The target is a pentatricopeptide repeat-containing protein from Papaver somniferum, possibly a single domain of it.

Target sequence: MHVGSSLIEMYAKCGNLTDAEYVFHAMPTRDMISWNSIIKAYSQNGYPKKAIMHFRKMTEEEGIKPTSTTFVAVLSACSHSGLVDEGLTFLRQ

Starting nanobody, numbered sequentially rather than by an antibody scheme: QVQLQESGGGLVQAGGSLRLSCAASGNDFSRLVAGWYRQAPGKEREFVAGIFRSRYTSYADSVKGRFTISRDNAKNTVYLQMNSLKPEDTAVYYCAVLVSRSVSEDDYDLYWGQGTQVTVSS

Computed backbone of the complex, before any changes:
Amino acid sequence: MHVGSSLIEMYAKCGNLTDAEYVFHAMPTRDMISWNSIIKAYSQNGYPKKAIMHFRKMTEEEGIKPTSTTFVAVLSACSHSGLVDEGLTFLRQ
Amino acid sequence: QVQLQESGGGLVQAGGSLRLSCAASGNDFSRLVAGWYRQAPGKEREFVAGIFRSRYTSYADSVKGRFTISRDNAKNTVYLQMNSLKPEDTAVYYCAVLVSRSVSEDDYDLYWGQGTQVTVSS
Repeated sequence: MHVGSSLIEMYAKCGNLTDAEYVFHAMPTRDMISWNSIIKAYSQNGYPKKAIMHFRKMTEEEGIKPTSTTFVAVLSACSHSGLVDEGLTFLRQ
Repeated sequence: QVQLQESGGGLVQAGGSLRLSCAASGNDFSRLVAGWYRQAPGKEREFVAGIFRSRYTSYADSVKGRFTISRDNAKNTVYLQMNSLKPEDTAVYYCAVLVSRSVSEDDYDLYWGQGTQVTVSS
């Protein structure tokens, strides 16, 4: 339901992951849009483990194909962990 | 430690093709997601393509039908086949790979390659 996904995104922008999670789990059906919304919510709020966990549930358990939005959200969630390694990349050239 | 080696960039005429490679070496790691980004001069880095394990792929609208991401798990290598290249595809292309830090696969780090220049002349 598009209203539910919009609420998830709204709560996520406000930093209210508790209500975003509640909306996600209260939805009668969860489709690609709702999964993208909750994964993006975790990514934007600095929860990489939860972003990855929901990505795996979406793809491996529910069989829902990820979109470019899904991939960007998951990769962005983990980008800060690679900053030190980016500095070391020059030494590996 | 994971090491990424990109190759395959260069100069090509519009309508041509290039194949980018991103080889990962080092310790055995679970690699969940790999992707390609690009950054043209004066623009923000943008998503190009992503692959989950060896199953699901997705592409930016600007490259759909022209680019194909794939991976060879035995070689720990991710590829980007770029066909029907246009001058607007000119950019530095970066490989990104999520690698598990732990046996439990509950922690991941994102590794970036150093980038490879792709120049498409008209």

All structures and binding effects described here are computed, not measured.

The first step combines Ser58Ala in CDR2 with Ser100Glu in CDR3, and predicted binding is stronger. Alanine gives up the serine's hydrogen bond to the backbone of target Ser68 but still lies against target Thr67 and Phe71. Glu100 forms a salt bridge with target Arg56, where serine had no lasting partner. The nanobody shifts, and its Asp106 comes to rest on target Lys49 while its Asp107 loses a salt bridge to that lysine. The new charge pair is a plausible source of the gain, but the changes are not tested separately. Both enter the running best.

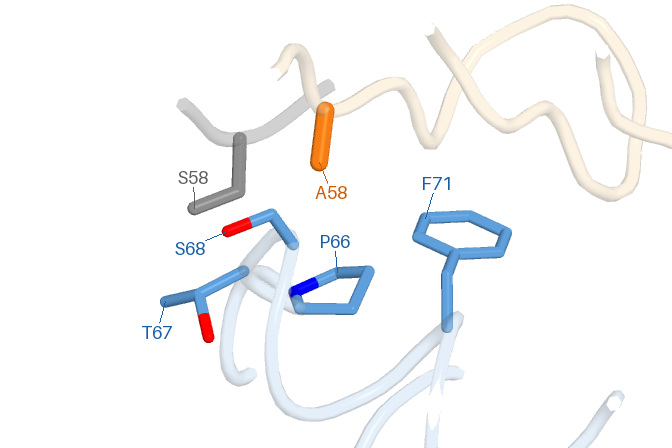
Ser58Ala beside target Pro66, Thr67, Ser68 and Phe71, with the old side chain gray, the new one orange and the target's residues blue. Each close-up shows one of several predicted models, with close polar atoms joined by dashes; the discussion ignores those that don't recur across predictions.

Ala58Lys, made together with Asp106Glu in CDR3, is predicted to be severely damaging. No reliable binding arrangement emerges, so the new contacts are unknown. A long, charged lysine may fit poorly where alanine meets target Thr67 and Phe71, although lengthening residue 106 could also disturb its contact and backbone hydrogen bond with target Lys49. Neither change is kept.

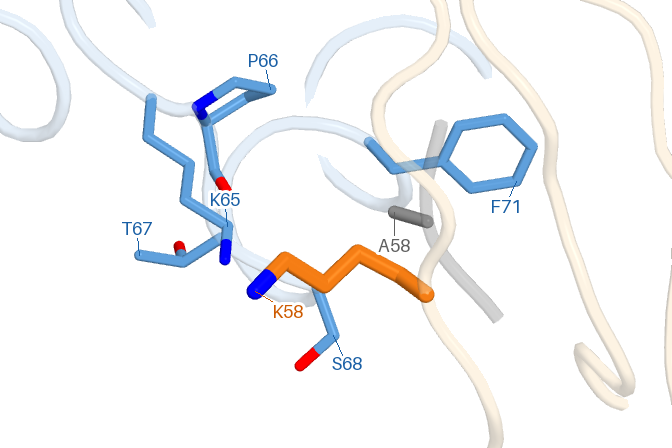
Ala58Lys with target Lys65, Pro66, Thr67, Ser68 and Phe71.

The next step pairs Gly50Pro in CDR2 with Leu110Ile in CDR3. Predicted affinity falls sharply, and the pair is discarded. The nanobody can no longer be placed with confidence. In the running best, Gly50 only grazes target Phe71, while Leu110 rests on target Leu75 and Ser79. Proline restricts the backbone and isoleucine branches closer to it than leucine does, so either could upset the fit.

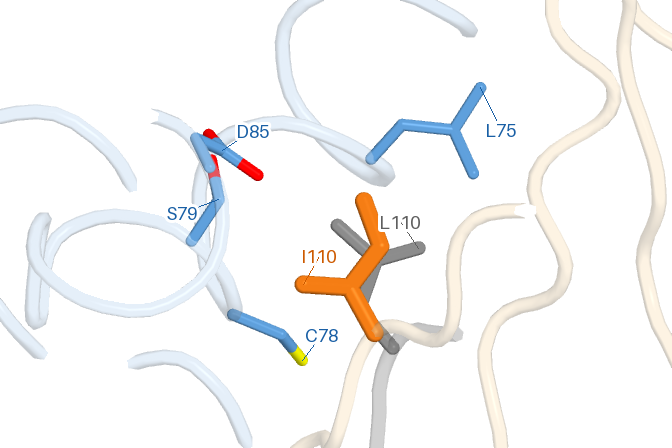
Leu110Ile, superposed on the earlier design's pose, with target Leu75, Cys78, Ser79 and Asp85.

Phe52Thr, in CDR2, is predicted to be advantageous. The smaller threonine retains contact with target Phe55 and Phe71 and no longer reaches target Glu60. As the nanobody repositions, its Val33 regains a contact with target Phe55 lost in the first step, and its Ser54 and Tyr56 form hydrogen bonds to the backbone of target Thr59 and Gly63, respectively. Removing the ring apparently lets the loop settle more closely against the target. Thr52 joins the running best.

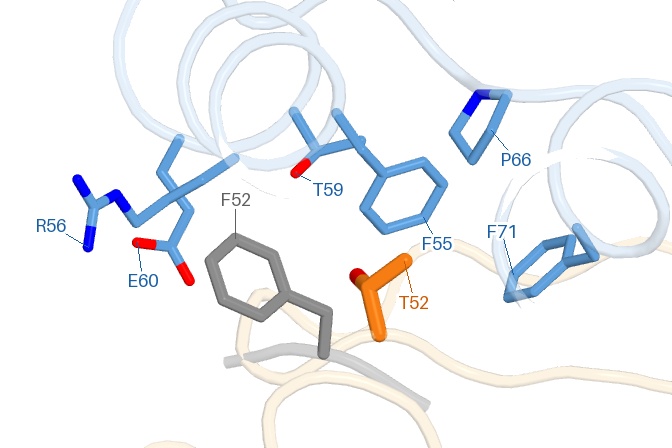
Phe52Thr among target Phe55, Arg56, Thr59, Glu60, Pro66 and Phe71.

With Tyr59His, also in CDR2, predicted binding is essentially unchanged. Tyrosine only brushes target Ser68, whereas the histidine variant makes a backbone hydrogen bond to it. This peripheral bond brings no evident benefit, and Tyr59 stays.

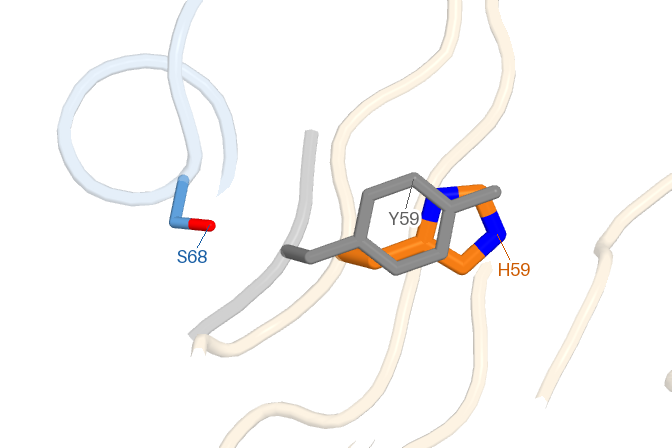
Tyr59His next to target Ser68.

Thr52Ile is expected to hurt badly. Isoleucine contacts the same target residues, Phe55 and Phe71, but binder Ser54 loses its hydrogen bond to target Thr59, and framework Trp112 leaves target Leu88. Isoleucine is branched like threonine, yet larger and without a hydroxyl, which suggests that the site needs small size, some polarity or both. The contacts alone do not account for so large a drop. Thr52 is retained.

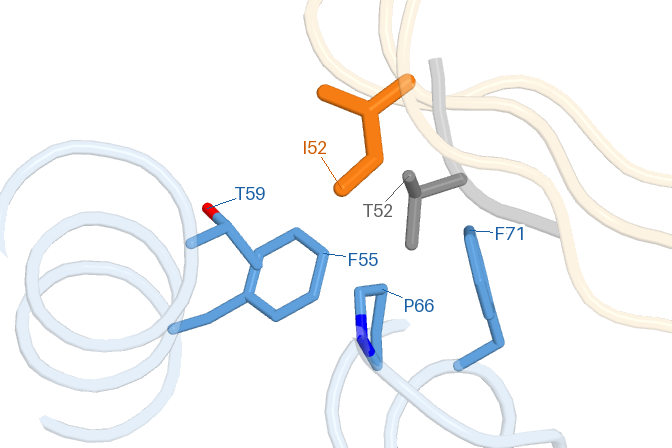
Thr52Ile with target Phe55, Thr59, Pro66 and Phe71.

Tyr59Arg is predicted to be tolerated. Like tyrosine, arginine makes only glancing contact with target Ser68, so its positive charge probably has nothing to act on. The running best is unchanged.

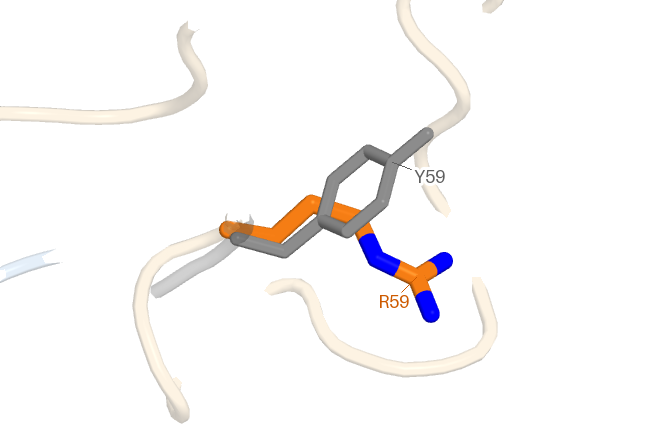
Tyr59Arg, with no target residue near enough to be drawn.

Ile51Ser, in CDR2, leaves predicted affinity about level. Both side chains have only marginal contact with target Phe71. In CDR1, Leu32 gains a contact with target Phe55 and Val33 one with target Leu75, but these bring no net advantage, and the change is not adopted.

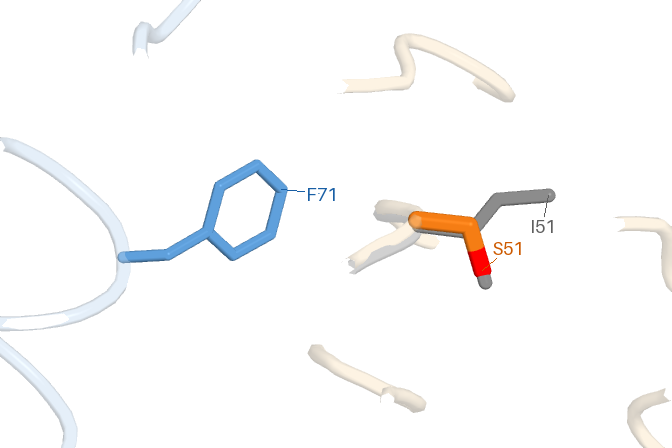
Ile51Ser near target Phe71.

The combination of Ser54Asp in CDR2 and Tyr108His in CDR3 is predicted to be neutral. Aspartate loses the hydrogen bond to target Thr59 and puts a negative charge near target Glu60, while histidine takes over the tyrosine's contact with target Ile52. Binder Val33 again reaches target Leu75. Either the lost bond and the like charges cost little or the other differences offset them. Neither change is carried forward.

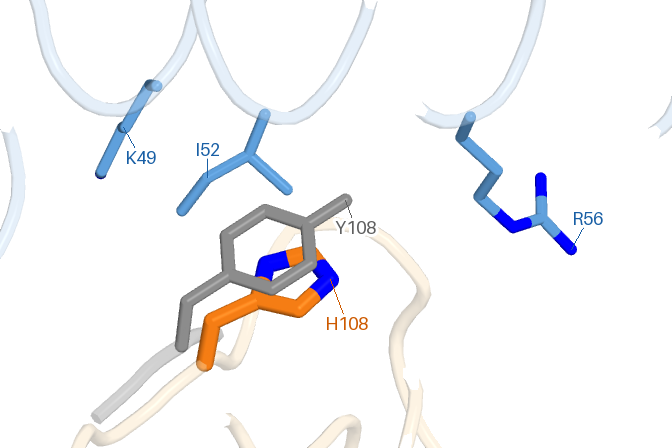
Tyr108His with target Lys49, Ile52 and Arg56.

Ser54Thr with Tyr111Glu, in CDR3, likewise makes little difference to predicted binding and is set aside. Threonine only skims target Thr59 and Glu60, without the serine's hydrogen bond, and residue 111 has no persistent partner before or after. Binder Val33 and Ala58 pick up target Leu75 and Ser68, respectively, while Trp112 loses target Leu88. The Ser54 bond and the Trp112 contact thus appear dispensable, so their loss is unlikely to explain the effect of Thr52Ile.

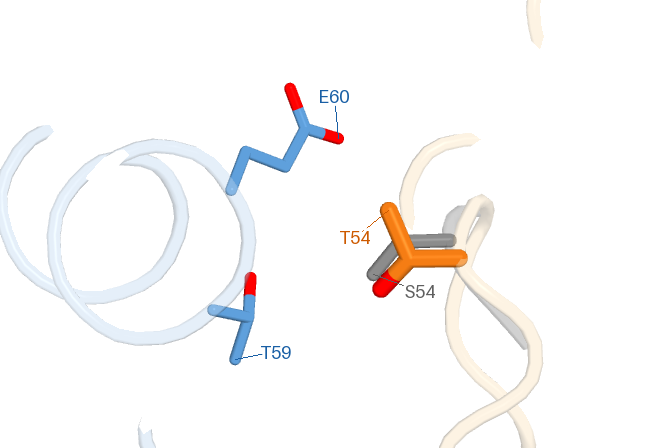
Ser54Thr beside target Thr59 and Glu60.

When Ala58Leu is joined by Leu110Tyr, predicted binding is much weaker. Leu58 adds target Pro66 to the alanine's partners, Thr67 and Phe71. Tyr110 keeps target Leu75 and Cys78, exchanges Val84 for Val74 and Ser79, and hydrogen bonds to the backbone of Val74 and Leu75. A richer set of contacts need not mean a better fit, and the larger side chains may strain the interface. Both are dropped.

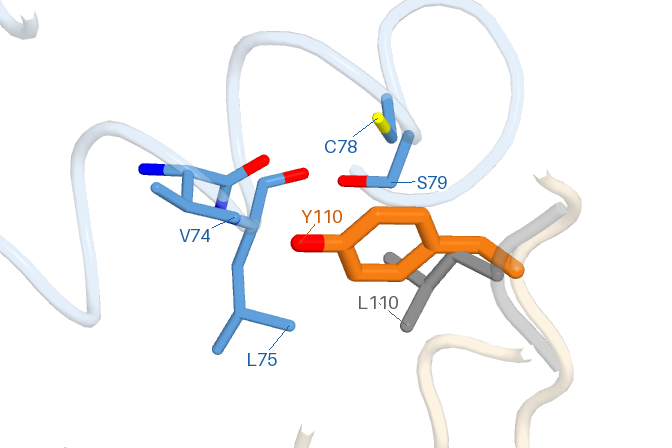
Leu110Tyr, with the previous binder superposed on the new pose, beside target Val74, Leu75, Cys78 and Ser79.

Thr57Gln, in CDR2, is expected neither to help nor to hurt. Both residues lie at the fringe of target Lys65, Pro66 and Phe71, and the longer amide finds no new partner. Thr57 remains.

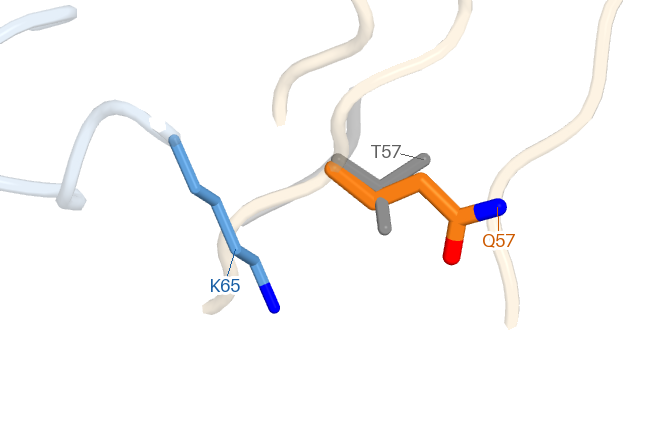
Thr57Gln near target Lys65.

Gly50Asp together with Asp109Glu, in CDR3, is predicted to be highly damaging, and neither is kept. No dependable model of the complex results. Originally, Gly50 and Asp109 are only just in reach of target Phe71 and Leu83, respectively. Adding bulk and charge beside the phenylalanine seems more disruptive than lengthening an existing acid, but this step cannot separate the two.

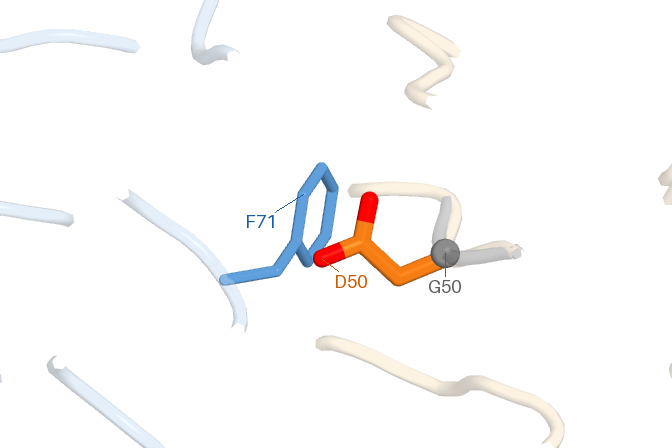
Gly50Asp, overlaid on the earlier design's pose, near target Phe71.

With Ala58Leu alone, predicted affinity falls. Leucine again reaches target Pro66 as well as Thr67 and Phe71, and binder Tyr111 gains target Asp85, but binder Thr52 loses its contact with Phe71. Extra bulk at position 58 may therefore displace the neighboring part of CDR2. The decline is smaller than when Leu110Tyr is also present, suggesting that the tyrosine adds a cost of its own. Ala58 stays.

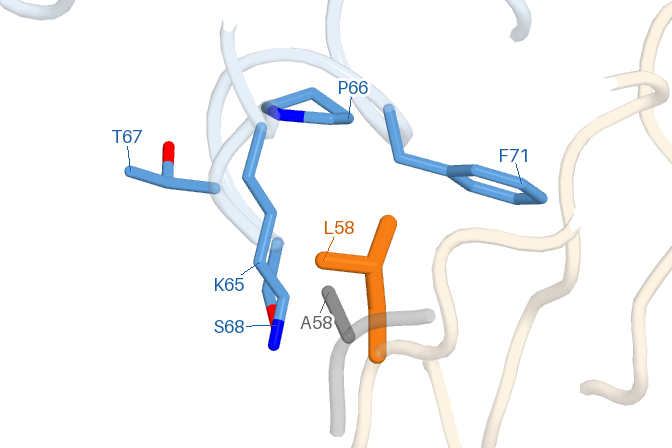
Ala58Leu with target Lys65, Pro66, Thr67, Ser68 and Phe71.

Ile51Ala and Tyr59Leu, made together, are predicted to be tolerated. The two positions remain at the margins of target Phe71 and Ser68, respectively, while binder Val33 gains target Leu75 and Trp112 loses target Leu88. As with the earlier variants at these positions, side-chain identity seems to matter little, and the running best stands.

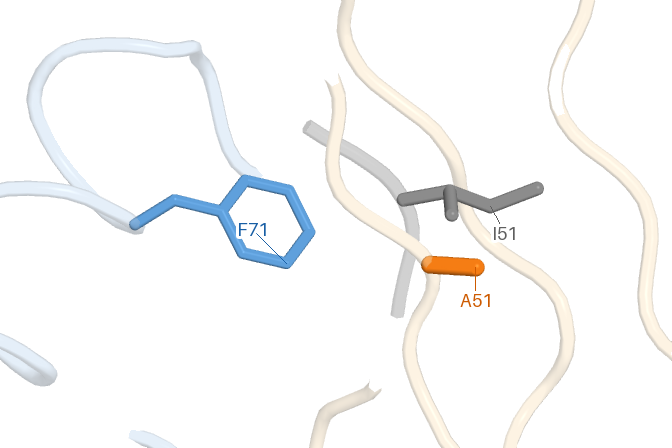
Ile51Ala near target Phe71.

Predicted binding is far weaker with Thr52Leu and Ser54Gly. Leucine touches target Thr59 in addition to Phe55 and Phe71, while glycine loses the serine's hydrogen bond and makes no stable contact. Binder Tyr56 loses both its packing and its hydrogen bond with target Gly63, and new contacts from binder Val33 and Leu110 to target Leu75 and Ser79 do not compensate. Because other replacements of Ser54 are tolerated, leucine is the likelier cause, although glycine could also loosen the loop. The pair is not retained.

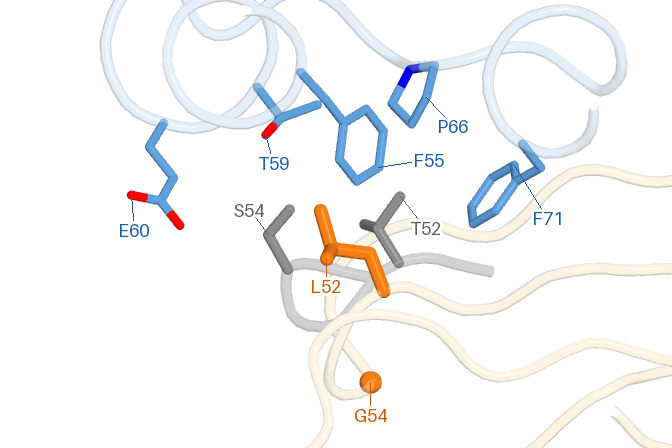
Thr52Leu and Ser54Gly with target Phe55, Thr59, Glu60, Pro66 and Phe71.

Gly50His is expected to hurt severely and is not adopted. It yields no trustworthy placement on the target. Here a change at position 50 is sufficient by itself, and the result agrees with those of the proline and aspartate variants. Glycine's slight contact with target Phe71 probably understates its role, since the absence of a side chain may be what leaves room for that ring.

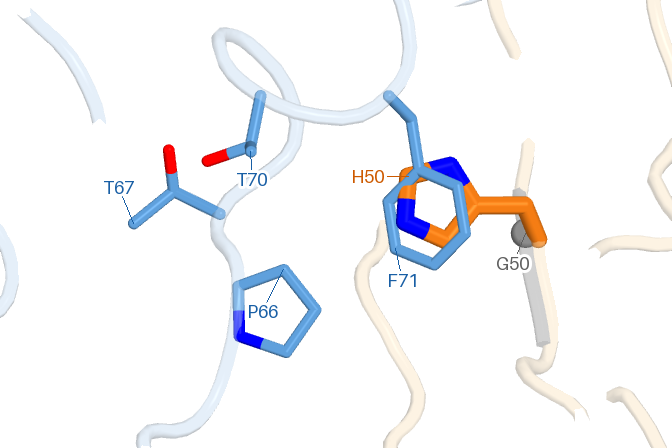
Gly50His, superposed on the earlier design's pose, with target Pro66, Thr67, Thr70 and Phe71.

With Thr52Arg, predicted affinity drops steeply, and the bound arrangement becomes too uncertain to interpret. A long, charged side chain is presumably ill suited to the space threonine occupies against target Phe55 and Phe71. Phenylalanine, isoleucine, leucine and arginine are all larger than threonine, and all appear in designs predicted to bind less well. Thr52 is kept.

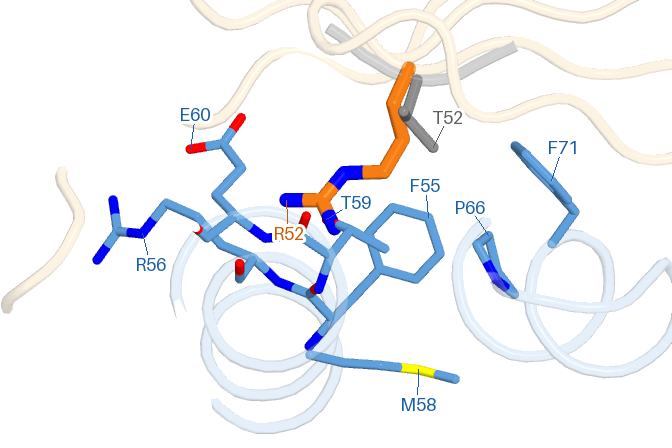
Thr52Arg, overlaid on the earlier design's pose, with target Phe55, Arg56, Met58, Thr59, Glu60, Pro66 and Phe71.

The best design overall carries Phe52Thr, Ser58Ala and Ser100Glu. Its predicted binding is much stronger than that of the starting nanobody, although confidence in the modelled interface is only moderate.

Final sequence: QVQLQESGGGLVQAGGSLRLSCAASGNDFSRLVAGWYRQAPGKEREFVAGITRSRYTAYADSVKGRFTISRDNAKNTVYLQMNSLKPEDTAVYYCAVLVERSVSEDDYDLYWGQGTQVTVSS

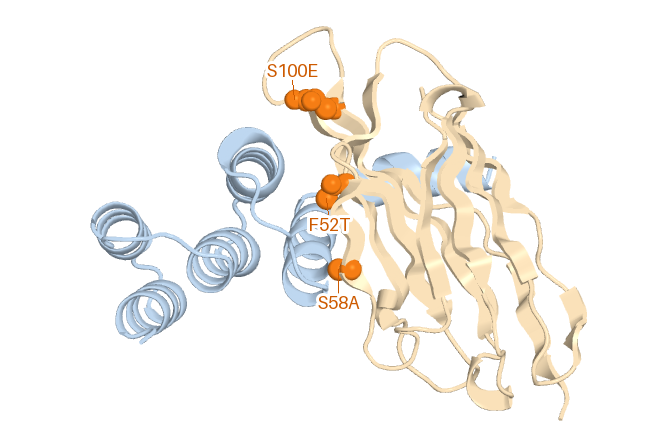
The final complex, with the target pale blue, the nanobody pale orange and the side chains that differ from the start shown as orange spheres.

The predictions favor a binder that covers the target's hydrophobic helical surface without crowding it. Around target Phe55 and Phe71, this means compact binder residues, namely Gly50, Thr52 and Ala58, alongside Val33 and framework Phe47. Nonpolar and aromatic side chains cover the rest in the model: binder Tyr37, Leu98, Tyr108 and Leu110 lie over target Ile52, Leu75, Cys78 and Val84, and leucine is preferred to tyrosine at position 110. Binder Tyr56 rests along the target loop from Gly63 to Pro66 and hydrogen bonds to its backbone. The target's charges are met by opposite ones, with binder Glu100 pairing with target Arg56 and binder Arg53 with target Glu60, although neither pair is tested in isolation.

Binder positions 51, 54, 57, 59, 108 and 111 accept at least some substitutions with no predicted gain. The changes to avoid are a side chain at position 50 and larger or charged residues at positions 52 and 58, even where they add contacts with the target.